# An antibody against an oyster cystatin-A-like protein

The chemical problem at this site is to cover hydrophobic side chains without stranding the charged and polar groups among them. The target is a cystatin-A-like protein from oysters (Ostreidae), possibly one domain of it, and it presents a helix, several strands and adjoining loops to an antibody Fv. All structures and binding effects here are computed, and none is measured.

Target sequence: MVEVLQRDIKRKLPNGYYAGKPLPQFDAISFRTQVDFGMNYFIKVKTAPEMYIHVKIHRDRSHVARVRGVQVDKTLTEPIQAF

Starting antibody: VH: QVQLVQSGAEVKKPGSSVKVSCKASGGTFDDLNIGWVRQAPGQGLEWVGSVSLDYGTANYARKFQGRVTITADKSSNIAYMELTSLRFEDTAVYYCARIQFGGRDDDGFKLAASLDVWGQGTTVTVSS VL: QSALTQPPSASGSPGQSVTISCTGTYNDILFFGSISWYQQHAGKVPKLMIFEDSKRPSGVPDRFSGSKSGNTASLTVSGLQAEDEADYYCSSYVFIRDIFVFGGGTKLTVL

The two are predicted to dock like this:
């Protein structure tokens, strides 16, 4: 499912993330939610061995999802926090 | 006007496997997603899993993880569901259905889905 | 046991309205998901009646309406007709897990 937004998420990554190479994986690991005129999803995504990002997606009441932000340099055990 | 046509009925012994096919015809080939739903006699609908024909990725309901494999052949527009280690409780009608997403645009992607086209069903009977 | 709870049966007389409820057993299944409703006549394949909580596919009469409030979705069938006698299933698409969850079904009897 994160696959349909993968292009939108990649557009928010810093230039040179993973040395500009194609990401070897794109796996949702865990998530948290927050009600905000719809729903915010904060998702931990594994992009490579030992490499994680947190992604903020907003889904409105009409189910339209938009990528709102990406935080890089996260770890597996690092807690997901609102941003 | 997409149509889904499934393979014929199967009678299987416990411990064996079954592979059901689902051929899509009459529609667009872009972003075709096929889901599998089963219905035991006198029971409700139960989700099994899905496959994207474009990406080849599959997703399975937790109950079936480890016993089901869902695959697709994009060139022929056929999806397959294989269920292994069959038990008597796997006796059911197995449906394939097209997953219709809410759409894509520059503003975002609608994370809504429904099963808008259904195959005729394949009866699988597990009997000794 | 389903994560979506429906009454096992519902009934009404011709011309009346009936509402079938669908309530999430866990707060995040229905609240986070998009709701669809399916009609299944005996011995037939299911048919999509409502998608995206309240939308009707082409060809579905407007006497079928869907709504969602909090953790409860509803299908209302107005102007009941004999052919409405069928089983009705709610379903939620849970995008984060890419799965569908079905309710246990409601047998609607007319008269």
């Amino acid at each position: 499912m994160v696959e349909v937004l993968q292009r939108d998420i990649k557009r928010k990554l810093p230039n040179g993330y993973y040395a500009g190479k194609p990401l070897p994986q794109f796996d949702a690991i865990s998530f948290r939610t927050q009600v905000d005129f719809g729903m915010n999803y904060f998702i931990k995504v594994k992009t490579a061995p030992e490499m994680y990002i947190h992604v903020k997606i907003h889904r409105d009441r009409s189910h339209v999802a938009r990528v709102r932000g990406v935080q890089v340099d996260k770890t597996l055990t690092e807690p997901i926090q609102a941003f | 006007q997409v149509q889904l046509v499934q393979s014929g009925a199967e009678v299987k012994k416990p411990g064996s496997s079954v592979k059901v096919s689902c051929k899509a015809s009459g529609g667009t080939f872009d972003d075709l997603n096929i889901g599998w739903v089963r219905q035991a006699p006198g029971q409700g609908l139960e989700w099994v899993g899905s496959v994207s024909l474009d990406y080849g990725t599959a997703n399975y309901a937790r109950k079936f993880q480890g016993r089901v494999t869902i695959t697709a052949d994009k060139s022929s527009n056929i999806a397959y569901m294989e269920l292994t280690s069959l038990r008597f409780e796997d006796t059911a009608v197995y449906y394939c259905a097209r997953i219709q997403f809410g759409g894509r645009d520059d503003d975002g992607f609608k994370l809504a889905a429904s099963l808008d086209v259904w195959g005729q069903g394949t009866t699988v009977t597990v009997s000794s | 046991q389903s994560a979506l709870t429906q009454p096992p049966s519902a009934s009404g007389s011709p011309g009346q309205s009936v509402t079938i409820s669908c309530t999430g057993t866990y707060n995040d299944i229905l609240f986070f998901g998009s709701i669809s409703w399916y009609q299944q006549h005996a011995g037939k394949v299911p048919k999509l009646m409502i998608f995206e909580d309240s939308k009707r596919p082409s060809g579905v009469p407007d006497r079928f309406s869907g709504s969602k409030s909090g953790n409860t979705a509803s299908l209302t069938v107005s102007g009941l007709q004999a052919e409405d006698e069928a089983d009705y299933y709610c379903s939620s698409y849970v995008f984060i897990r890419d799965i569908f969850v079905f309710g246990g079904g409601t047998k609607l009897t007319v008269l």

Numbering is sequential along each chain. Each round mutates the best design so far, the baseline, and is compared with it.

At the start, heavy-chain CDR3 runs along the target's His63 to Arg66, with backbone hydrogen bonds to His63 and Ala65 and a salt bridge from heavy-chain Asp107 to Arg66. Light-chain CDR1 and CDR3 lay hydrophobic side chains on the target's strands and N-terminus.

## The strand face and the helix

The first round changes light-chain phenylalanine 32 to histidine. The phenylalanine rests on the target's Thr33 and Met39, while its backbone hydrogen-bonds to Arg59. If we introduce this mutation, we see much tighter predicted binding, and the variant becomes the baseline.

Histidine keeps the Thr33 contact and the backbone bond, but trades Met39 for the target's Tyr41, which it both packs against and hydrogen-bonds to. The likely advantage is a compact ring that offers the tyrosine a polar partner. Elsewhere, several contacts with the target's Met1 disappear, while heavy-chain Tyr55, heavy-chain Phe109 and light-chain Phe95 reach the target's helix at Glu3, Asp8 and Leu5, respectively.

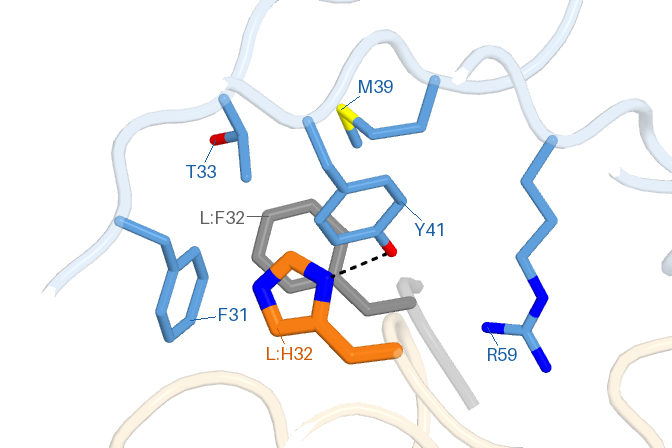
Light-chain phenylalanine 32 (gray) to histidine (orange), with target residues including Thr33, Met39, Tyr41 and Arg59 in blue. Throughout, dashed lines are the polar contacts of just the one model drawn; the description keeps to bonds found in a majority of the models.

Next comes heavy-chain arginine 104 to tyrosine. This CDR3 arginine forms a salt bridge with the target's Asp8, though it also lies near the like charge of Arg11. The predicted effect on binding is strongly detrimental, and the baseline stands. No reliable pose emerges, so I can only infer that losing the salt bridge costs more than relieving the repulsion saves.

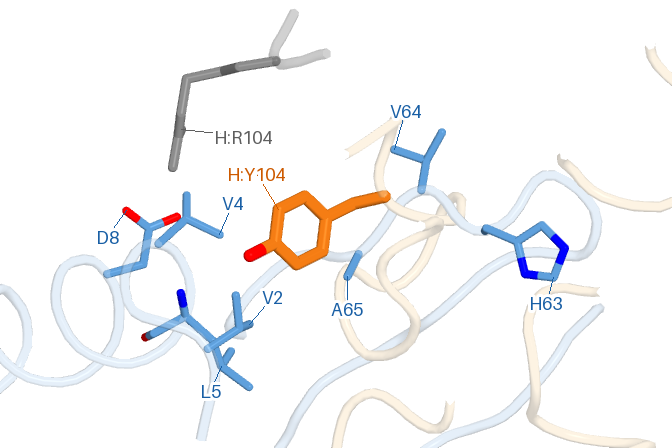
Heavy-chain arginine 104 to tyrosine, laid onto the earlier pose, with the target's Val4, Asp8 and His63.

We then take light-chain histidine 32, the partner of the target's Thr33, Tyr41 and Arg59, to tyrosine. This variant is predicted to be a far worse binder than the baseline and is dropped. Its placement is uncertain. Tyrosine can hydrogen-bond too, but its hydroxyl sits much farther out than histidine's nitrogens, so size and geometry probably matter here.

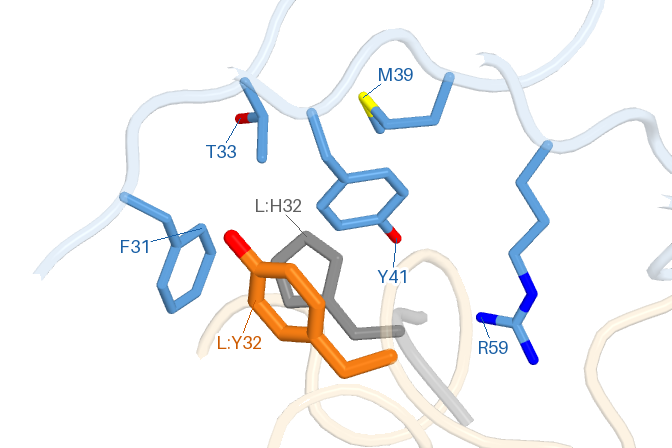
Light-chain histidine 32 to tyrosine, laid onto the earlier pose, with the target's Thr33, Tyr41 and Arg59.

The following round combines heavy-chain serine 52 to asparagine, tyrosine 55 to serine and arginine 104 to tyrosine. Ser52 has no steady contact, Tyr55 leans on the target's Glu3, and Arg104 pairs with its Asp8. Think of this set as a large predicted downgrade, and none of it is kept. There is no trustworthy pose, and since the arginine mutation is so damaging alone, we learn little about the other two.

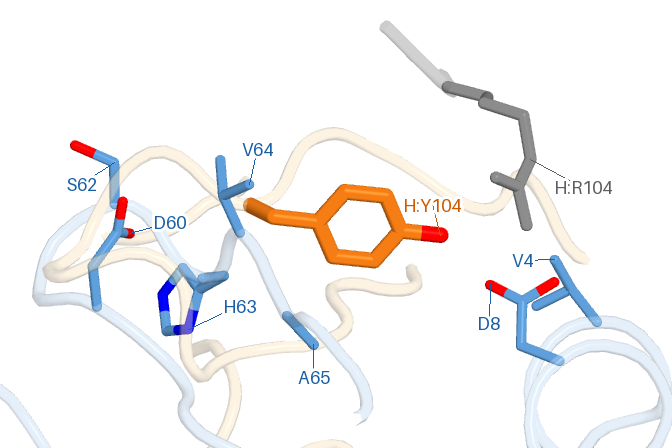
Heavy-chain arginine 104 to tyrosine in the combined variant, laid onto the earlier pose, with the target's Val4, Asp8 and His63.

## Around the target's His63

Heavy-chain lysine 110 now goes to methionine, together with light-chain serine 34 to glutamine and aspartate 53 to asparagine. All three original residues touch the target's His63. The lysine also contacts Val64, and the aspartate hydrogen-bonds to the histidine. With these mutations we see much looser predicted binding, so the baseline stays. The complex cannot be placed with confidence. Removing charges and adding bulk around one histidine could each do harm, and this round cannot separate them.

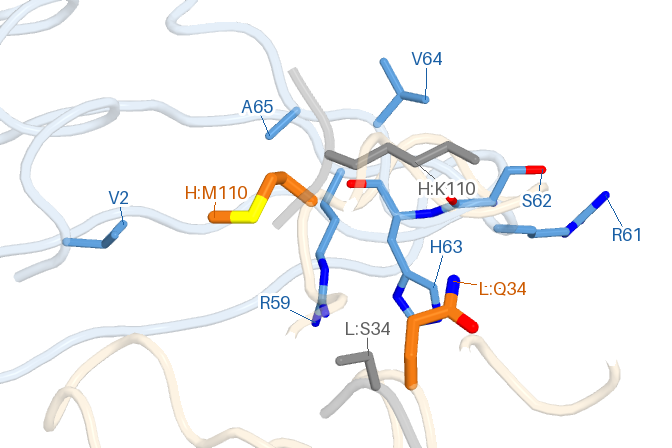
Heavy-chain lysine 110 to methionine and light-chain serine 34 to glutamine, laid onto the earlier pose, with the target's Ser62, His63 and Val64.

Heavy-chain lysine 110 to methionine then comes alone, replacing the side chain that lies against the target's His63 and Val64. The computed effect is strongly unfavorable, and the lysine stays. Again no dependable pose appears. Methionine ought to mimic lysine's aliphatic stem, so the charged tip may matter, although the contacts show no salt bridge to explain why.

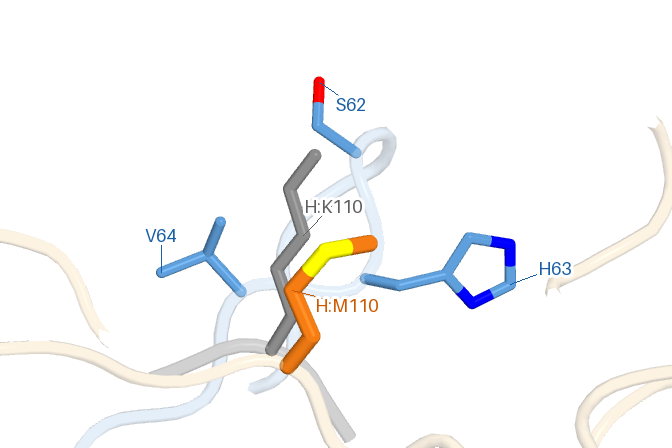
Heavy-chain lysine 110 to methionine, with the target's Ser62, His63 and Val64.

## Light-chain CDR3 and heavy-chain CDR2

Light-chain phenylalanine 95 sits against the target's Leu5, Tyr41 and Arg59, where helix and strands meet, and this round changes it to tryptophan. The variant is modelled as a much poorer binder than the baseline and is set aside.

Tryptophan keeps Tyr41 and Arg59 and even hydrogen-bonds to Tyr41, but it exchanges Leu5 for Met1. The pose shifts, and heavy-chain Phe109 loses the target's Asp8. My reading is that the larger ring disturbs the fit against the helix, which the new hydrogen bond does not repay.

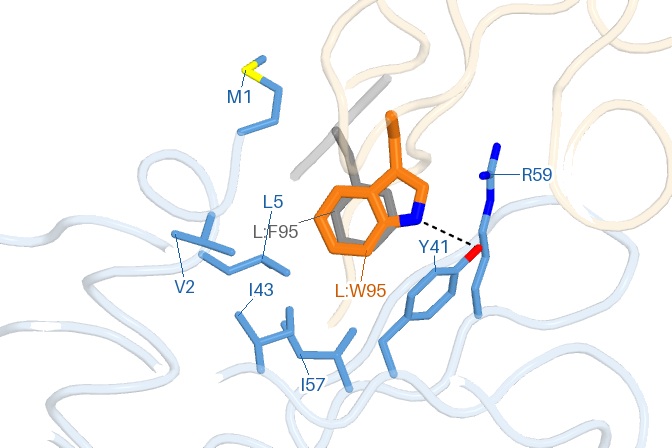
Light-chain phenylalanine 95 to tryptophan, with the target's Met1, Leu5, Tyr41 and Arg59.

Next, heavy-chain threonine 57 to arginine and glycine 108 to aspartate accompany light-chain serine 34 to glutamine. The threonine grazes the target's Glu3, the glycine brushes Val64 through Arg66, and the serine touches His63. Together they amount to a large downgrade in predicted binding and are discarded.

The new arginine only skims the target's Gln6 and Leu23 through Phe26, and the glutamine still contacts His63. The aspartate meets Val64 and forms a salt bridge with Arg66, while heavy-chain Asp107 gains one with the target's Arg11 but approaches the like charge of Asp8. Meanwhile, heavy-chain Lys110 loses the target's Val64, and heavy-chain Leu111 loses its backbone bonds to Arg59 and His63. That loss of backbone pairing may outweigh the new salt bridges, though no single mutation can be blamed.

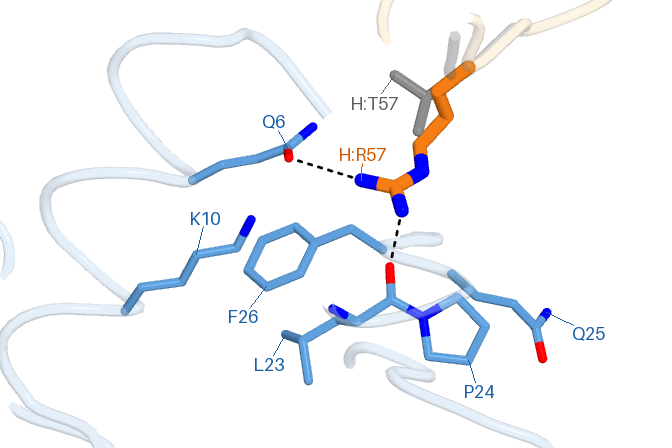
Heavy-chain threonine 57 to arginine, with the old binder laid onto the new pose, beside the target's Gln6 and Leu23 through Phe26.

Heavy-chain threonine 57, in only glancing contact with the target's Glu3, next becomes serine. If we make this mutation, predicted binding holds about steady, and the baseline keeps its threonine. Serine hydrogen-bonds to Glu3, but such a bond at the rim probably gains little over bonding to water.

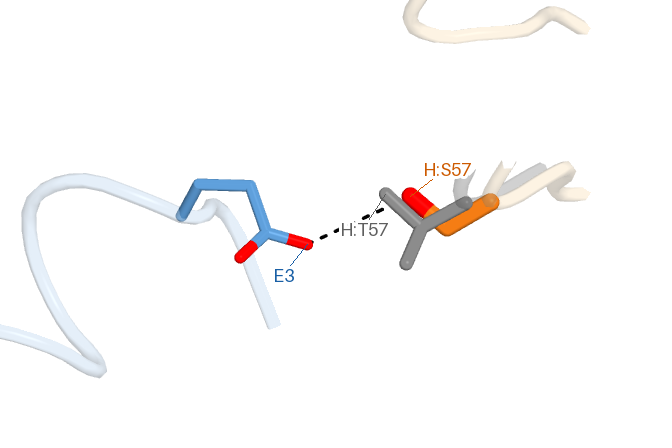
Heavy-chain threonine 57 to serine, with the target's Glu3.

## The target's N-terminus and its neighbors

This round joins heavy-chain arginine 104 to asparagine with light-chain histidine 32 to isoleucine and aspartate 98 to phenylalanine. The original residues supply, respectively, the salt bridge to the target's Asp8, the ring and hydrogen bond at Tyr41, and a contact with Val2. The predicted effect is severely detrimental, and the baseline is unchanged. No convincing pose is found. Losing the salt bridge and the side-chain hydrogen bond together is a plausible cause, but the individual costs are unknown.

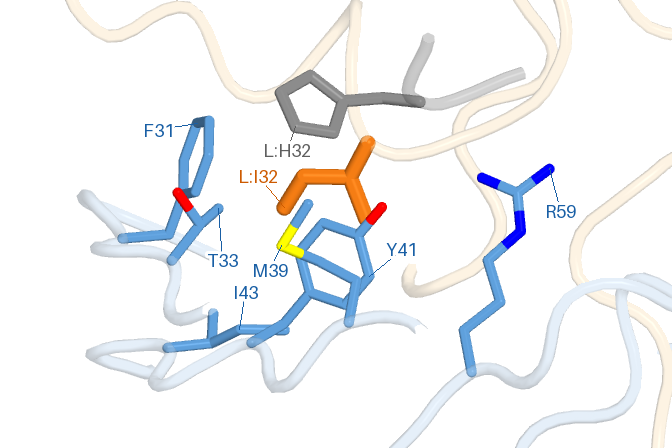
Light-chain histidine 32 to isoleucine, with the target's Phe31, Thr33, Tyr41 and Arg59.

We return to light-chain phenylalanine 95, against the target's Leu5, Tyr41 and Arg59, and change it to leucine. The variant is expected to bind far worse than the baseline, so phenylalanine remains. The pose is unresolved. With both a larger ring and a smaller aliphatic group disfavored, this spot seems to need the size and flat shape of a phenyl ring.

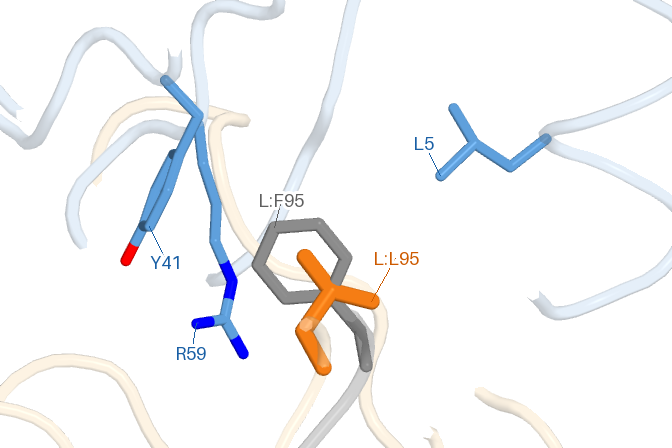
Light-chain phenylalanine 95 to leucine, laid onto the earlier pose, with the target's Leu5, Tyr41 and Arg59.

Light-chain tyrosine 93 to serine replaces a residue that only just reaches the target's Val2. Think of it as a large predicted downgrade, which we leave behind. There is no reliable pose, and so slight a contact does not explain the result. The ring may instead support the antibody's own loops.

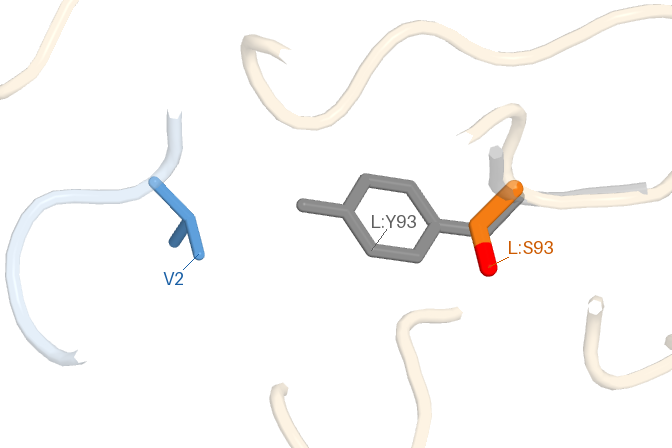
Light-chain tyrosine 93 to serine, laid onto the earlier pose, with the target's Val2.

## Heavy-chain CDR3 and light-chain CDR1

Heavy-chain serine 52 to asparagine and glycine 108 to alanine now come with light-chain isoleucine 29 to valine. Neither the serine nor the isoleucine has a steady target contact, and the glycine lightly brushes the target's Val64 through Arg66. On introducing these mutations we see tighter predicted binding, and all three enter the baseline.

Alanine packs against the target's Arg66, while the asparagine and valine still make no steady contact. Heavy-chain Asp107 and Leu111 gain packing on the target's Arg66 and Arg59, respectively, and light-chain Phe31 lets go of its Met39. A methyl group could fill a small gap and stiffen the loop, but the credit belongs to the set, since no variant isolates the alanine.

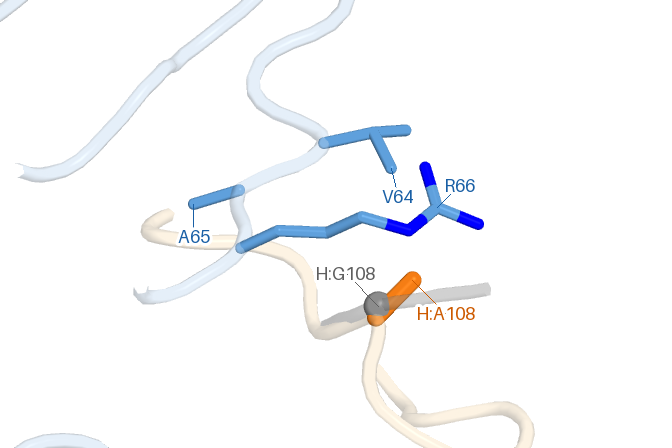
Heavy-chain glycine 108 to alanine, with the target's Val64, Ala65 and Arg66.

Heavy-chain arginine 104 to tyrosine is tried on this baseline, where the arginine touches the target's Val4 as well as pairing with Asp8 near Arg11. The predicted effect is strongly detrimental, and arginine is retained. The variant again lacks a credible pose, which supports the inference that a neutral ring cannot replace this charge pair.

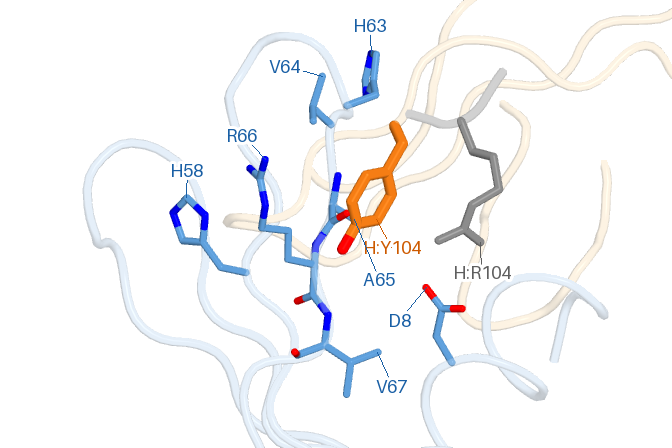
Heavy-chain arginine 104 to tyrosine, laid onto the earlier pose, with the target's Asp8, His63 and Arg66.

Heavy-chain glutamine 100 to serine is then combined with light-chain leucine 30 to isoleucine and histidine 32 to phenylalanine. The glutamine and leucine have no steady target contact. The histidine packs against the target's Phe31 and Tyr41, hydrogen-bonds to Tyr41, and reaches Arg59 through its backbone. This variant is predicted to be a far worse binder than the baseline and is not kept. Its pose is uncertain. Restoring phenylalanine undoes the first round's mutation and is the natural suspect, although the others may contribute.

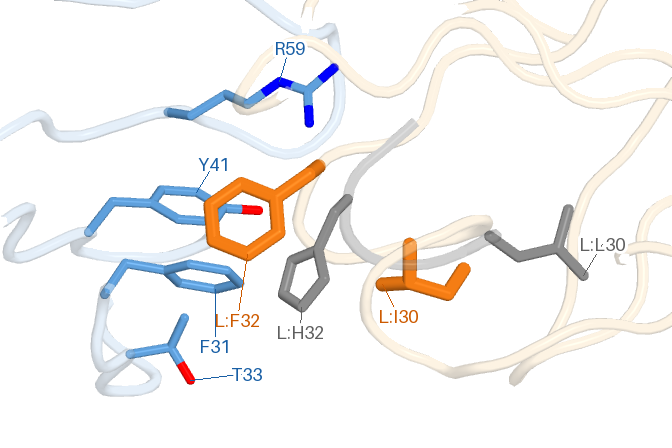
Light-chain histidine 32 to phenylalanine and leucine 30 to isoleucine, laid onto the earlier pose, with the target's Phe31, Thr33, Tyr41 and Arg59.

## The whole interface

The best design carries light-chain phenylalanine 32 to histidine and isoleucine 29 to valine, with heavy-chain serine 52 to asparagine and glycine 108 to alanine. It is predicted to bind far better than the starting antibody, with moderate confidence in the modelled interface.

Final antibody: VH: QVQLVQSGAEVKKPGSSVKVSCKASGGTFDDLNIGWVRQAPGQGLEWVGSVNLDYGTANYARKFQGRVTITADKSSNIAYMELTSLRFEDTAVYYCARIQFGGRDDDAFKLAASLDVWGQGTTVTVSS VL: QSALTQPPSASGSPGQSVTISCTGTYNDVLFHGSISWYQQHAGKVPKLMIFEDSKRPSGVPDRFSGSKSGNTASLTVSGLQAEDEADYYCSSYVFIRDIFVFGGGTKLTVL

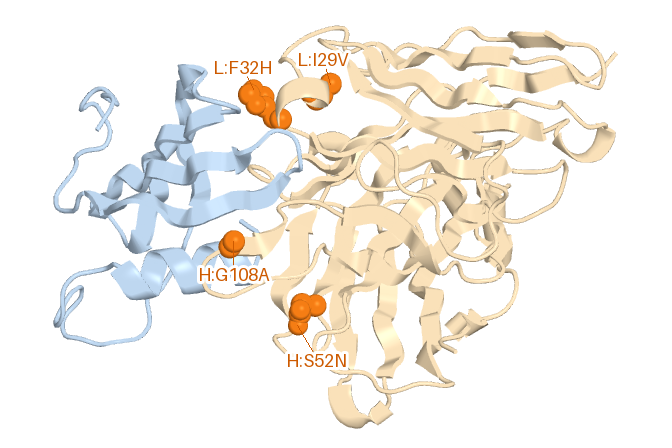
The final complex, with the target pale blue, the antibody pale orange and the side chains that differ from the start as orange spheres.

Against the target's Tyr41, the predictions favor a compact, hydrogen-bonding histidine at light-chain 32 and a phenylalanine at light-chain 95 that also reaches Leu5 and Arg59. At the target's helix they favor arginine at heavy-chain 104, opposite Asp8. They also favor keeping lysine at heavy-chain 110 and tyrosine at light-chain 93, for reasons the contacts leave open.

Along the target's His63 to Arg66, the favored arrangement preserves the backbone bonds from heavy-chain Phe109 and Leu111, with heavy-chain Asp107 paired to Arg66 and light-chain Asp53 bonded to His63. A small alanine fits at heavy-chain 108, though its separate benefit is untested, and either threonine or serine serves at heavy-chain 57.

The predictions argue against larger rings at light-chain 32 and 95, against leucine at light-chain 95, and against neutral replacements for the two basic residues of heavy-chain CDR3 at 104 and 110. They also caution against adding a salt bridge or hydrogen bond at the expense of the existing packing and backbone pairing.